# A nanobody against the helices and loops of Lachancea LALA0S01e10594g1_1

The surface this nanobody covers on the Lachancea protein LALA0S01e10594g1_1 has three parts: a short acidic stretch, a helix mixing charged and hydrophobic side chains, and the loop that follows that helix.

Target sequence: MPLAANVALLMLQIVLYRQQELSHGEKGGKLNELLVDPVVDEVVLDRFTNHRIVKLYAPELEKVRLRTMKKEVADLFSAGLPDKNLPVTVITLANHFYYTRINELEKDQIPKINRQMVNFVEQQEQQEQDHKIETP

Starting nanobody: QVQLQESGGGLVQPGGSLRLSCIASGRTSSVFAVGWFRQVPGKERTFVSGINLKVGNTYYVNSVKGRFTISRDRAKNTVYLQMNSLKPEDTAVYYCAARDREDLSRYWGQGTQVTVSS

Computed backbone of the complex, before any changes:
Amino acid sequence: MPLAANVALLMLQIVLYRQQELSHGEKGGKLNELLVDPVVDEVVLDRFTNHRIVKLYAPELEKVRLRTMKKEVADLFSAGLPDKNLPVTVITLANHFYYTRINELEKDQIPKINRQMVNFVEQQEQQEQDHKIETP
Amino acid sequence: QVQLQESGGGLVQPGGSLRLSCIASGRTSSVFAVGWFRQVPGKERTFVSGINLKVGNTYYVNSVKGRFTISRDRAKNTVYLQMNSLKPEDTAVYYCAARDREDLSRYWGQGTQVTVSS
């Protein structure tokens, strides 16, 4: 089952932060390696499985084990990016899912919420018109 | 269960060229990425270049961009590193590494020496 874009983004953000910690501020060589082949450890697993986004959007992942977490990250890297001119890194993958999620919100969820709000306002206006009919 | 074998190292003058090869054997169907690393004695092994085998995206560290080219030949299960305009600073043992999506292991070759000197 493919990950929802916001869950994939969360996973990659947690991984990215962890690689920054593991590089201990050594920029260049070590961080470059970790961005293209990140360490997925128990810290990543713990931060991911306890995160509110997982509880809300992917509760089935709250009990995943470390091997599954490593496989999910490996699968994201293996799938790569639509833009073949970009290197595949934790950062470029995260950006991809960020824009995927933005597109989902703009095309689907925001218009759906707007329709629901319009319907609610219309229902309130109809109820107000109905209550105004009190005269003979 | 992936074996990697590097070749193509040697001695070359500054400005010269070498092509390194990394031949993969064994269960290679789930290998999704290959990278080249290099190590100078007394220092940590450092990443040089990588390639995603499925879609072909490449990566180069800044110090080798424009001089090194990573590529692959799927039929031969081989990844190449074409090294041009070599500098003494490129002297190192070069290793290839592969990442497998199914067993989640990183596999290493034995290394090949590249020496750039006058």
């Amino acid at each position: 089952m493919p990950l929802a874009a916001n869950v994939a983004l969360l996973m990659l953000q947690i991984v990215l932060y962890r690689q920054q910690e593991l590089s201990h501020g050594e920029k260049g060589g070590k961080l470059n390696e970790l961005l293209v082949d990140p360490v997925v450890d128990e810290v990543v697993l713990d931060r991911f499985t306890n995160h509110r986004i997982v509880k809300l959007y992917a509760p089935e992942l709250e009990k995943v084990r470390l091997r599954t977490m490593k496989k999910e990250v490996a699968d994201l890297f293996s799938a790569g990016l639509p833009d073949k001119n970009l290197p595949v890194t934790v950062i470029t993958l995260a950006n991809h899912f960020y824009y995927t999620r933005i597109n989902e919100l703009e095309k689907d969820q925001i218009p759906k919420i707007n329709r629901q709000m319009v319907n609610f306002v219309e229902q309130q206006e109809q109820q107000e018109q109905d209550h105004k009919i009190e005269t003979p | 269960q992936v074996q990697l074998q590097e070749s193509g190292g040697g001695l070359v003058q500054p400005g010269g060229s070498l092509r390194l090869s990394c031949i993969a054997s064994g269960r290679t169907s789930s290998v999704f990425a290959v990278g080249w690393f290099r190590q100078v004695p007394g220092k940590e092994r450092t990443f040089v270049s990588g390639i995603n085998l499925k879609v072909g995206n490449t990566y180069y560290v800044n110090s080798v961009k424009g001089r090194f080219t990573i590529s692959r030949d799927r039929a031969k299960n081989t990844v190449y590193l074409q090294m041009n305009s070599l500098k003494p600073e490129d002297t190192a043992v070069y290793y290839c590494a592969a990442r497998d999506r199914e067993d989640l292991s990183r596999y290493w070759g034995q290394g090949t020496q590249v020496t750039v000197s006058s």

At the outset, the binder's CDR1 lies against target Phe77 and Ser78 on the helix, and CDR2 follows the loop around target Asp83 to Thr89. CDR3 reaches both the helix and the acidic stretch, home to target Glu33 and Asp37, which the framework also borders. Numbering runs sequentially along each chain rather than by an antibody scheme.

The structures and binding outcomes here are all computer predictions, not measurements. Each round mutates the current lead, the best design so far, and is compared with it.

## The CDR3 tip and the CDR2 flank

In round 1, E102R is predicted to be severely damaging. Binder Glu102 hydrogen-bonds through its backbone to target Arg67, and the variant cannot be placed reliably. With target Arg67 and Lys71 nearby, repulsion of the new positive charge is a plausible cause.

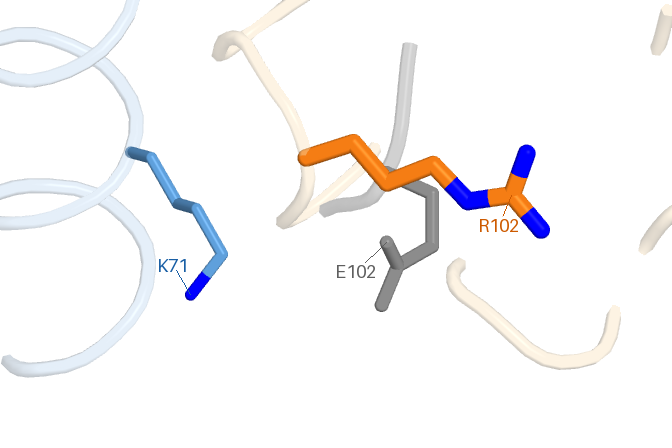
E102R near target Lys71, with the old side chain in gray, the new one in orange and target residues in blue. The close-ups each come from a single predicted structure, whose polar contacts are dashed; only those that persist from model to model count as bonds in the text.

Round 2 tries T58N, which ranks far worse. Binder Thr58 only grazes target Pro87, and Asn58 only grazes Leu86 and Pro87. Elsewhere, polar links to target Asn32, Glu33 and Arg67 disappear, suggesting an indirect effect on how the binder sits.

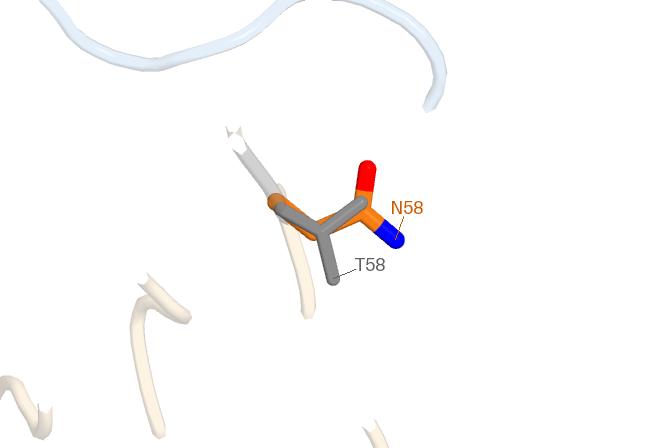
T58N, with no target residue close enough to be drawn.

## CDR3 and CDR1 along the helix

With L104Y/R106K in round 3, computed binding goes up, and this becomes the current lead. Binder Leu104 rests on target Arg67, Lys70 and Lys71. Tyr104 instead lies against Val40, Lys70 and Ala74 and hydrogen-bonds to the backbone of target Pro38, a setting that suits a ring tipped with a hydroxyl. Binder Lys106 keeps the salt bridge to target Asp37 but, in this model, not the one to Glu33. Neither mutation can be credited alone.

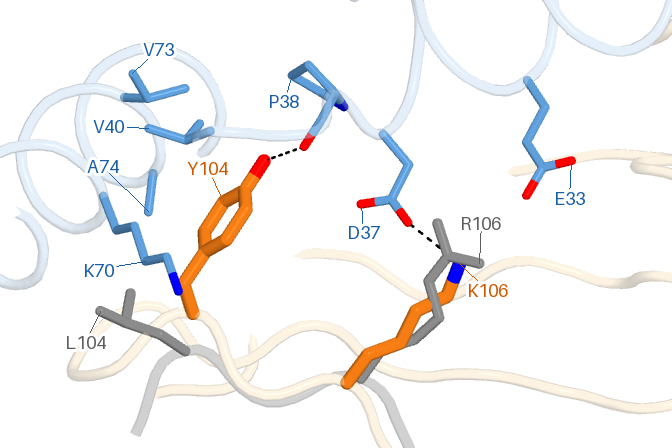
L104Y/R106K among target Glu33, Asp37, Pro38, Val40, Lys70 and Ala74.

F32I, in round 4, is predicted to be strongly deleterious. The ring of binder Phe32 covers target Ala74, Phe77 and Ser78, while the isoleucine variant has no dependable bound arrangement. A shorter, branched side chain probably cannot reproduce that flat contact.

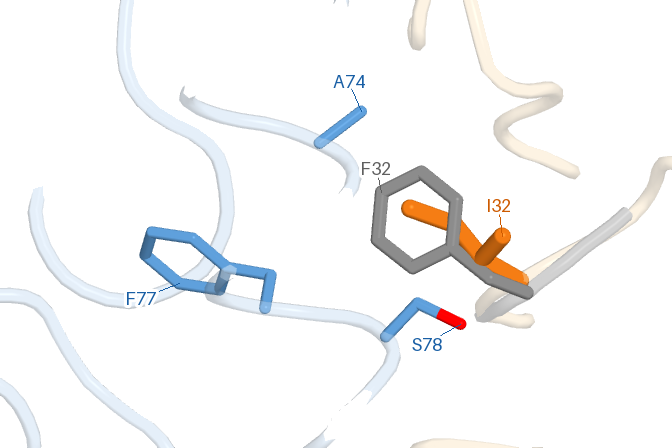
F32I laid onto the earlier design's pose, beside target Ala74, Phe77 and Ser78.

## Where the helix turns into the loop

Round 5 introduces V55L, which is predicted to be advantageous and is carried forward. Binder Val55 makes a backbone hydrogen bond to target Lys84, whereas Leu55 settles against target Gly80 and Leu81. Binder Lys54 now meets target Ala79, and binder Asn57 trades contact with target Lys84 for a hydrogen bond to the Leu81 backbone. The longer side chain seems to seat CDR2 better at the start of the loop.

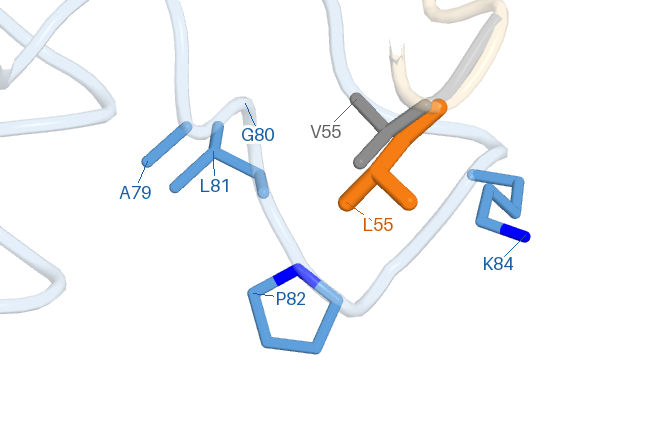
V55L beside target Ala79, Gly80, Leu81, Pro82 and Lys84.

Round 6 brings N52D/R99S, and computed binding goes down sharply. In the current lead, binder Asn52 hydrogen-bonds to the backbone of target Phe77 and Ser78, and binder Arg99 pairs with target Asp37. The variant yields no trustworthy complex. Aspartate cannot donate hydrogen bonds to the carbonyls at a helix end, and serine cannot form a salt bridge, so either mutation could be responsible.

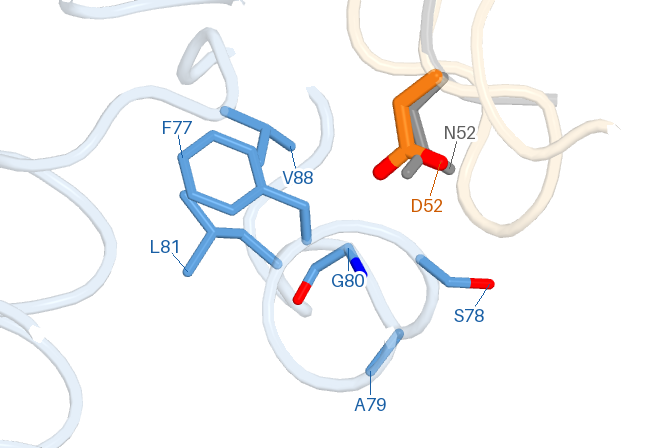
N52D laid onto the earlier design's pose, near target Phe77, Ser78, Gly80 and Val88.

N52F, in round 7, is predicted to be neutral and is not kept. Binder Phe52 gives up the hydrogen bonds and nestles against target Val36, Phe77 and Val88, while neighbouring CDR2 contacts rearrange. Hydrophobic contact may compensate for the lost polar bonds.

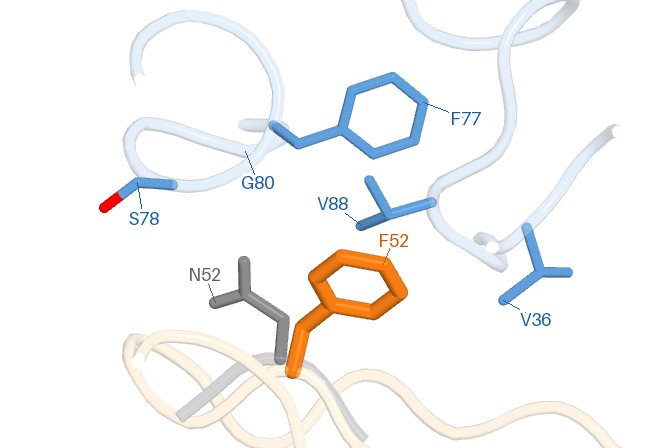
N52F among target Val36, Phe77, Ser78, Gly80 and Val88.

In round 8, R101S ranks about the same, leaving the current lead in place. Binder Arg101 forms a salt bridge with target Asp75 and touches Ser78, but also sits near the positive Lys71. Serine hardly reaches the helix, so losing an attraction and a repulsion together may roughly balance.

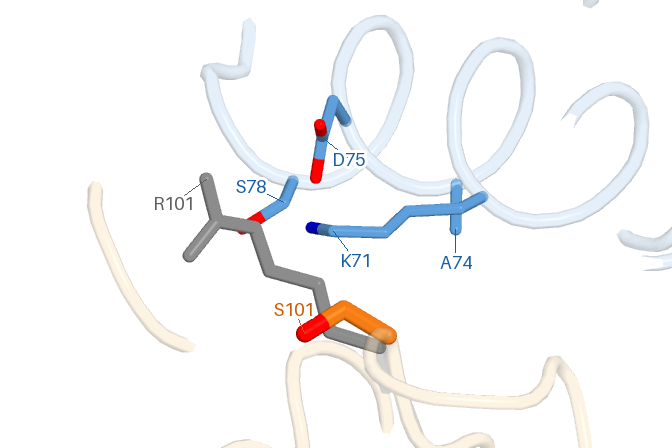
R101S facing target Lys71, Ala74, Asp75 and Ser78.

The round 9 variant, N52H/L55K, is expected to be a much weaker binder. Binder His52 retains asparagine's hydrogen bonds, and Lys55 still touches target Leu81 but no longer Gly80. The contacts that binder Lys54 and Asn57 gained in round 5 vanish, as does the salt bridge to target Asp75. A charge may fit this nonpolar patch poorly, though histidine could also disturb the seating.

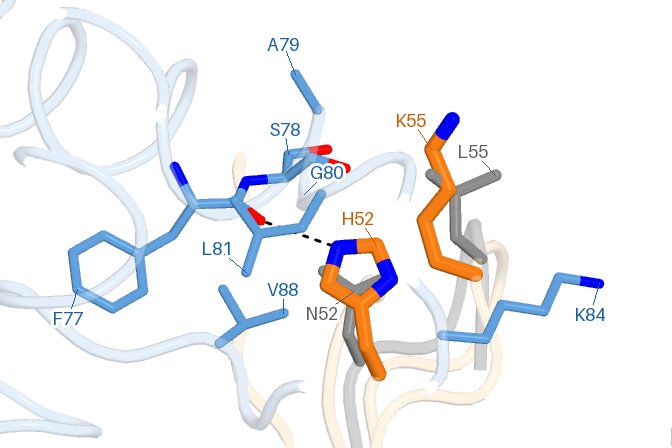
N52H/L55K near target Phe77, Ser78, Gly80, Leu81 and Val88.

## CDR1 and CDR2 around the helix end

Round 10 tests F32Y/L55F, which is predicted to be beneficial and becomes the current lead. Binder Tyr32 covers the same helix residues as phenylalanine, and binder Phe55 extends the contact with target Gly80 and Leu81 to Pro82. Other CDR2 residues gain packing, although binder Asn52 loses its bond to target Ser78. Broader coverage of the loop is a plausible reason, but the two mutations are not tested separately.

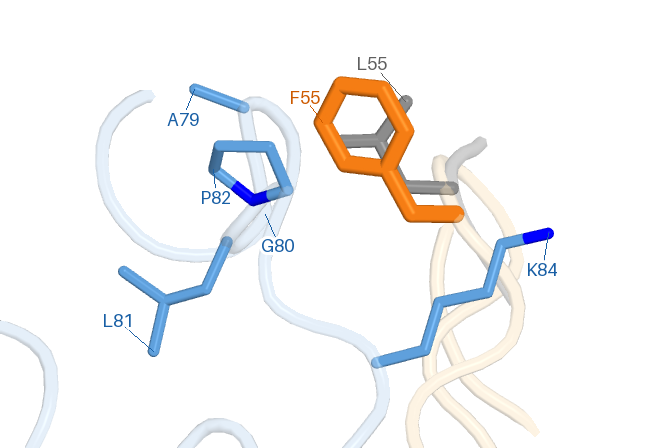
L55F beside target Gly80, Leu81 and Pro82.

V31I, in round 11, is predicted to be tolerated, with no clear gain, and is not adopted. Neither side chain at binder position 31 makes lasting contact with the target.

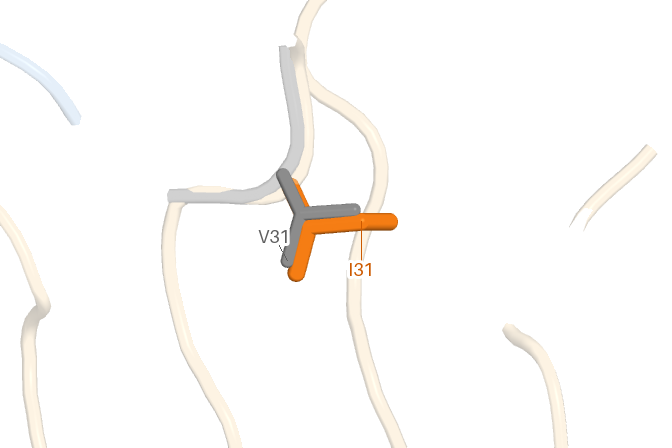
V31I, with no target residue near enough to show.

In round 12, Y32H ranks far worse. Binder Tyr32 lies across target Ala74, Phe77 and Ser78, and the histidine variant cannot be positioned with confidence. Histidine is aromatic too, but perhaps too small and polar for this patch.

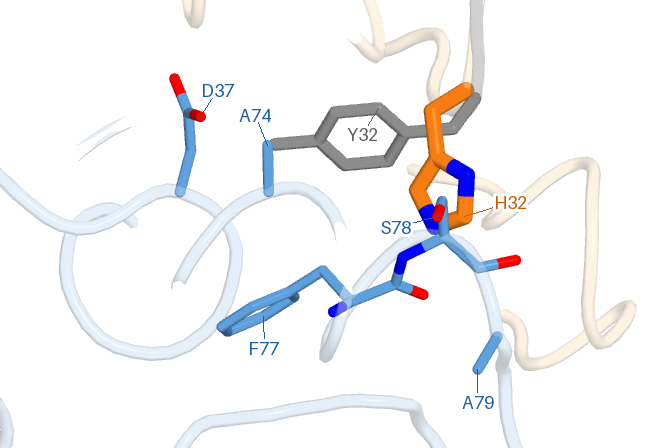
Y32H laid onto the earlier design's pose, near target Asp37, Ala74, Phe77 and Ser78.

## CDR2 along the target loop

N57G/R101K, in round 13, is predicted to be highly damaging. Binder Asn57 hydrogen-bonds to the backbone of target Leu81, Asp83 and Leu86 and rests on Pro87 and Val88, while binder Arg101 pairs with target Asp75. No reliable complex emerges for the variant. Since position 101 accepted serine earlier, losing the asparagine side chain is the likelier cause, though this remains an inference.

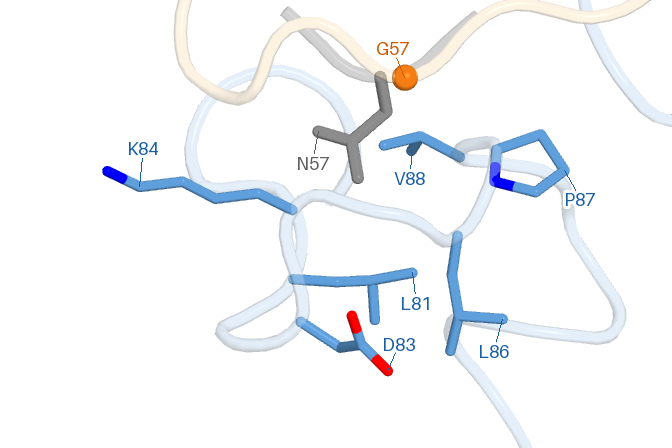
N57G beside target Leu81, Asp83, Leu86, Pro87 and Val88.

With N52D/Y59F in round 14, computed binding falls steeply. In the current lead, binder Asn52 bonds to the backbone of target Phe77, and binder Tyr59 bonds to target Asn32 while lying on Val36, Pro87 and Thr89. The variant's placement is too uncertain to read contacts from. Aspartate again accompanies a large loss, but removing the tyrosine hydroxyl may matter too.

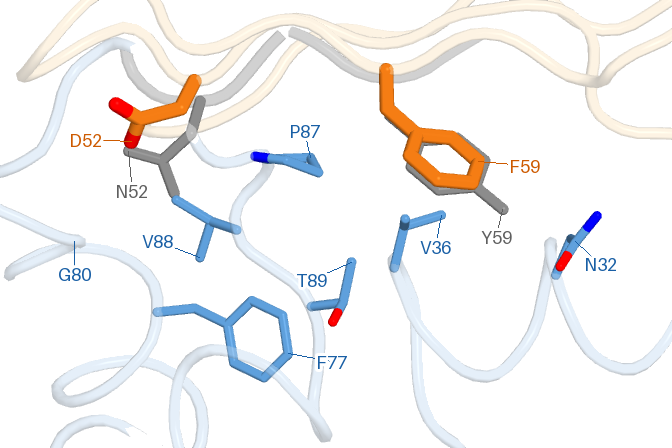
N52D/Y59F among target Asn32, Val36, Phe77, Pro87, Val88 and Thr89.

## The helix face and its borders

Round 15 combines F55I/Y104W, predicted to be strongly deleterious. Binder Ile55 keeps target Gly80 and Leu81 but loses Pro82. Binder Trp104 keeps target Lys70 and Ala74 but loses Val40 and the hydrogen bond to Pro38. The whole nanobody shifts, shedding further CDR2 contacts. Tryptophan's bulk, isoleucine's branching or both could be at fault.

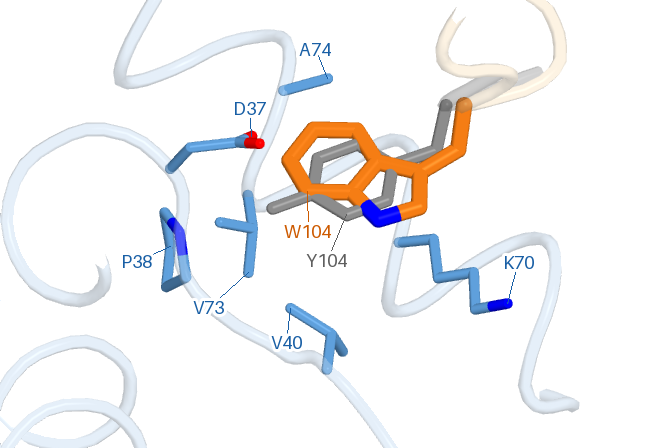
Y104W near target Pro38, Val40, Lys70 and Ala74.

Y32L, in round 16, is expected to give a far weaker binder. The ring that covers target Ala74, Phe77 and Ser78 is gone, and no convincing bound structure results. Taken with the isoleucine variant, this suggests that hydrophobicity alone is insufficient at binder position 32.

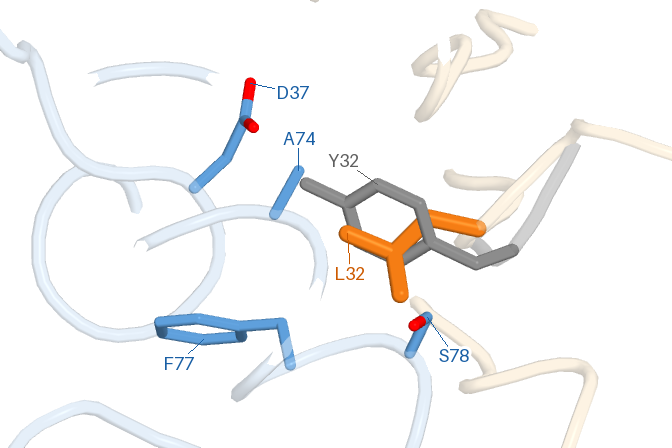
Y32L laid onto the earlier design's pose, beside target Asp37, Ala74, Phe77 and Ser78.

In round 17, Y104L is predicted to be neutral, so tyrosine stays. Binder Leu104 gives up the bond to target Pro38 and returns to target Arg67, Lys70 and Lys71, whose long carbon stems offer alternative packing. This cautions against crediting round 3 to tyrosine: R106K may have contributed, although the rest of the binder has since changed.

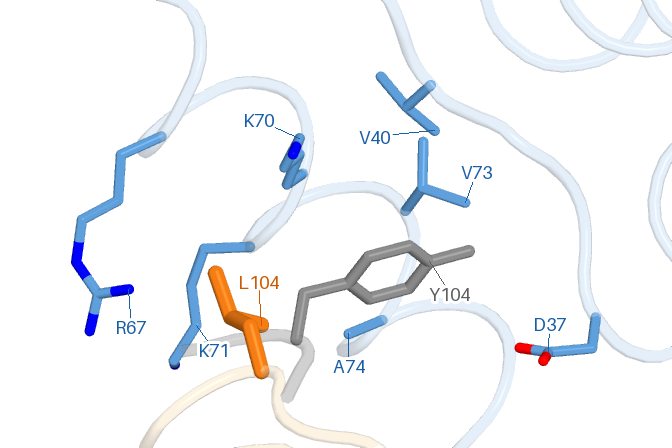
Y104L among target Val40, Arg67, Lys70, Lys71 and Ala74.

## The whole interface

The best design is the one from round 10, which ranks far better than the start and has a confidently predicted interface. Relative to the start, it carries F32Y/V55F/L104Y/R106K.

Final nanobody: QVQLQESGGGLVQPGGSLRLSCIASGRTSSVYAVGWFRQVPGKERTFVSGINLKFGNTYYVNSVKGRFTISRDRAKNTVYLQMNSLKPEDTAVYYCAARDREDYSKYWGQGTQVTVSS

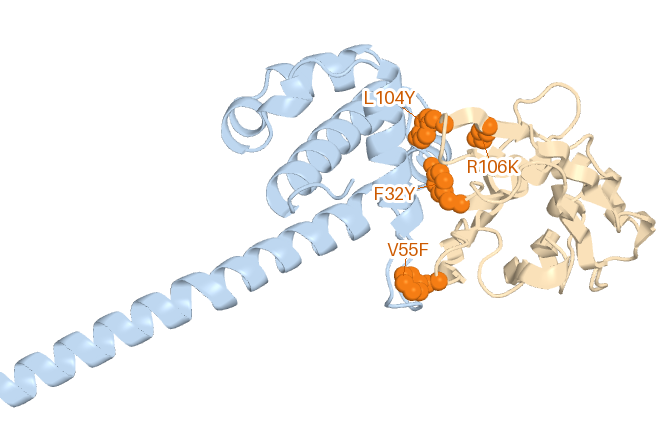
The final complex, with the target in pale blue, the binder in pale orange and side chains that differ from the start as orange spheres.

The predictions favor phenylalanine or tyrosine at binder position 32, over target Ala74, Phe77 and Ser78, and a sizeable hydrophobic residue such as leucine or phenylalanine at 55, against the start of the target loop. They also support keeping binder Asn57 for the loop backbone, Tyr59 for target Asn32, and positive charges at 99 and 106 for the acidic stretch, although these positions change only in paired mutations. There is more freedom at binder positions 31 (valine or isoleucine), 52 (asparagine or phenylalanine), 101 (arginine or serine) and 104 (tyrosine or leucine).

In the binder, the predictions disfavor isoleucine, leucine or histidine at 32, asparagine at 58 and arginine at 102. On the less certain evidence of paired mutations, they also argue against aspartate at 52, glycine at 57, and the combinations N52H/L55K and F55I/Y104W.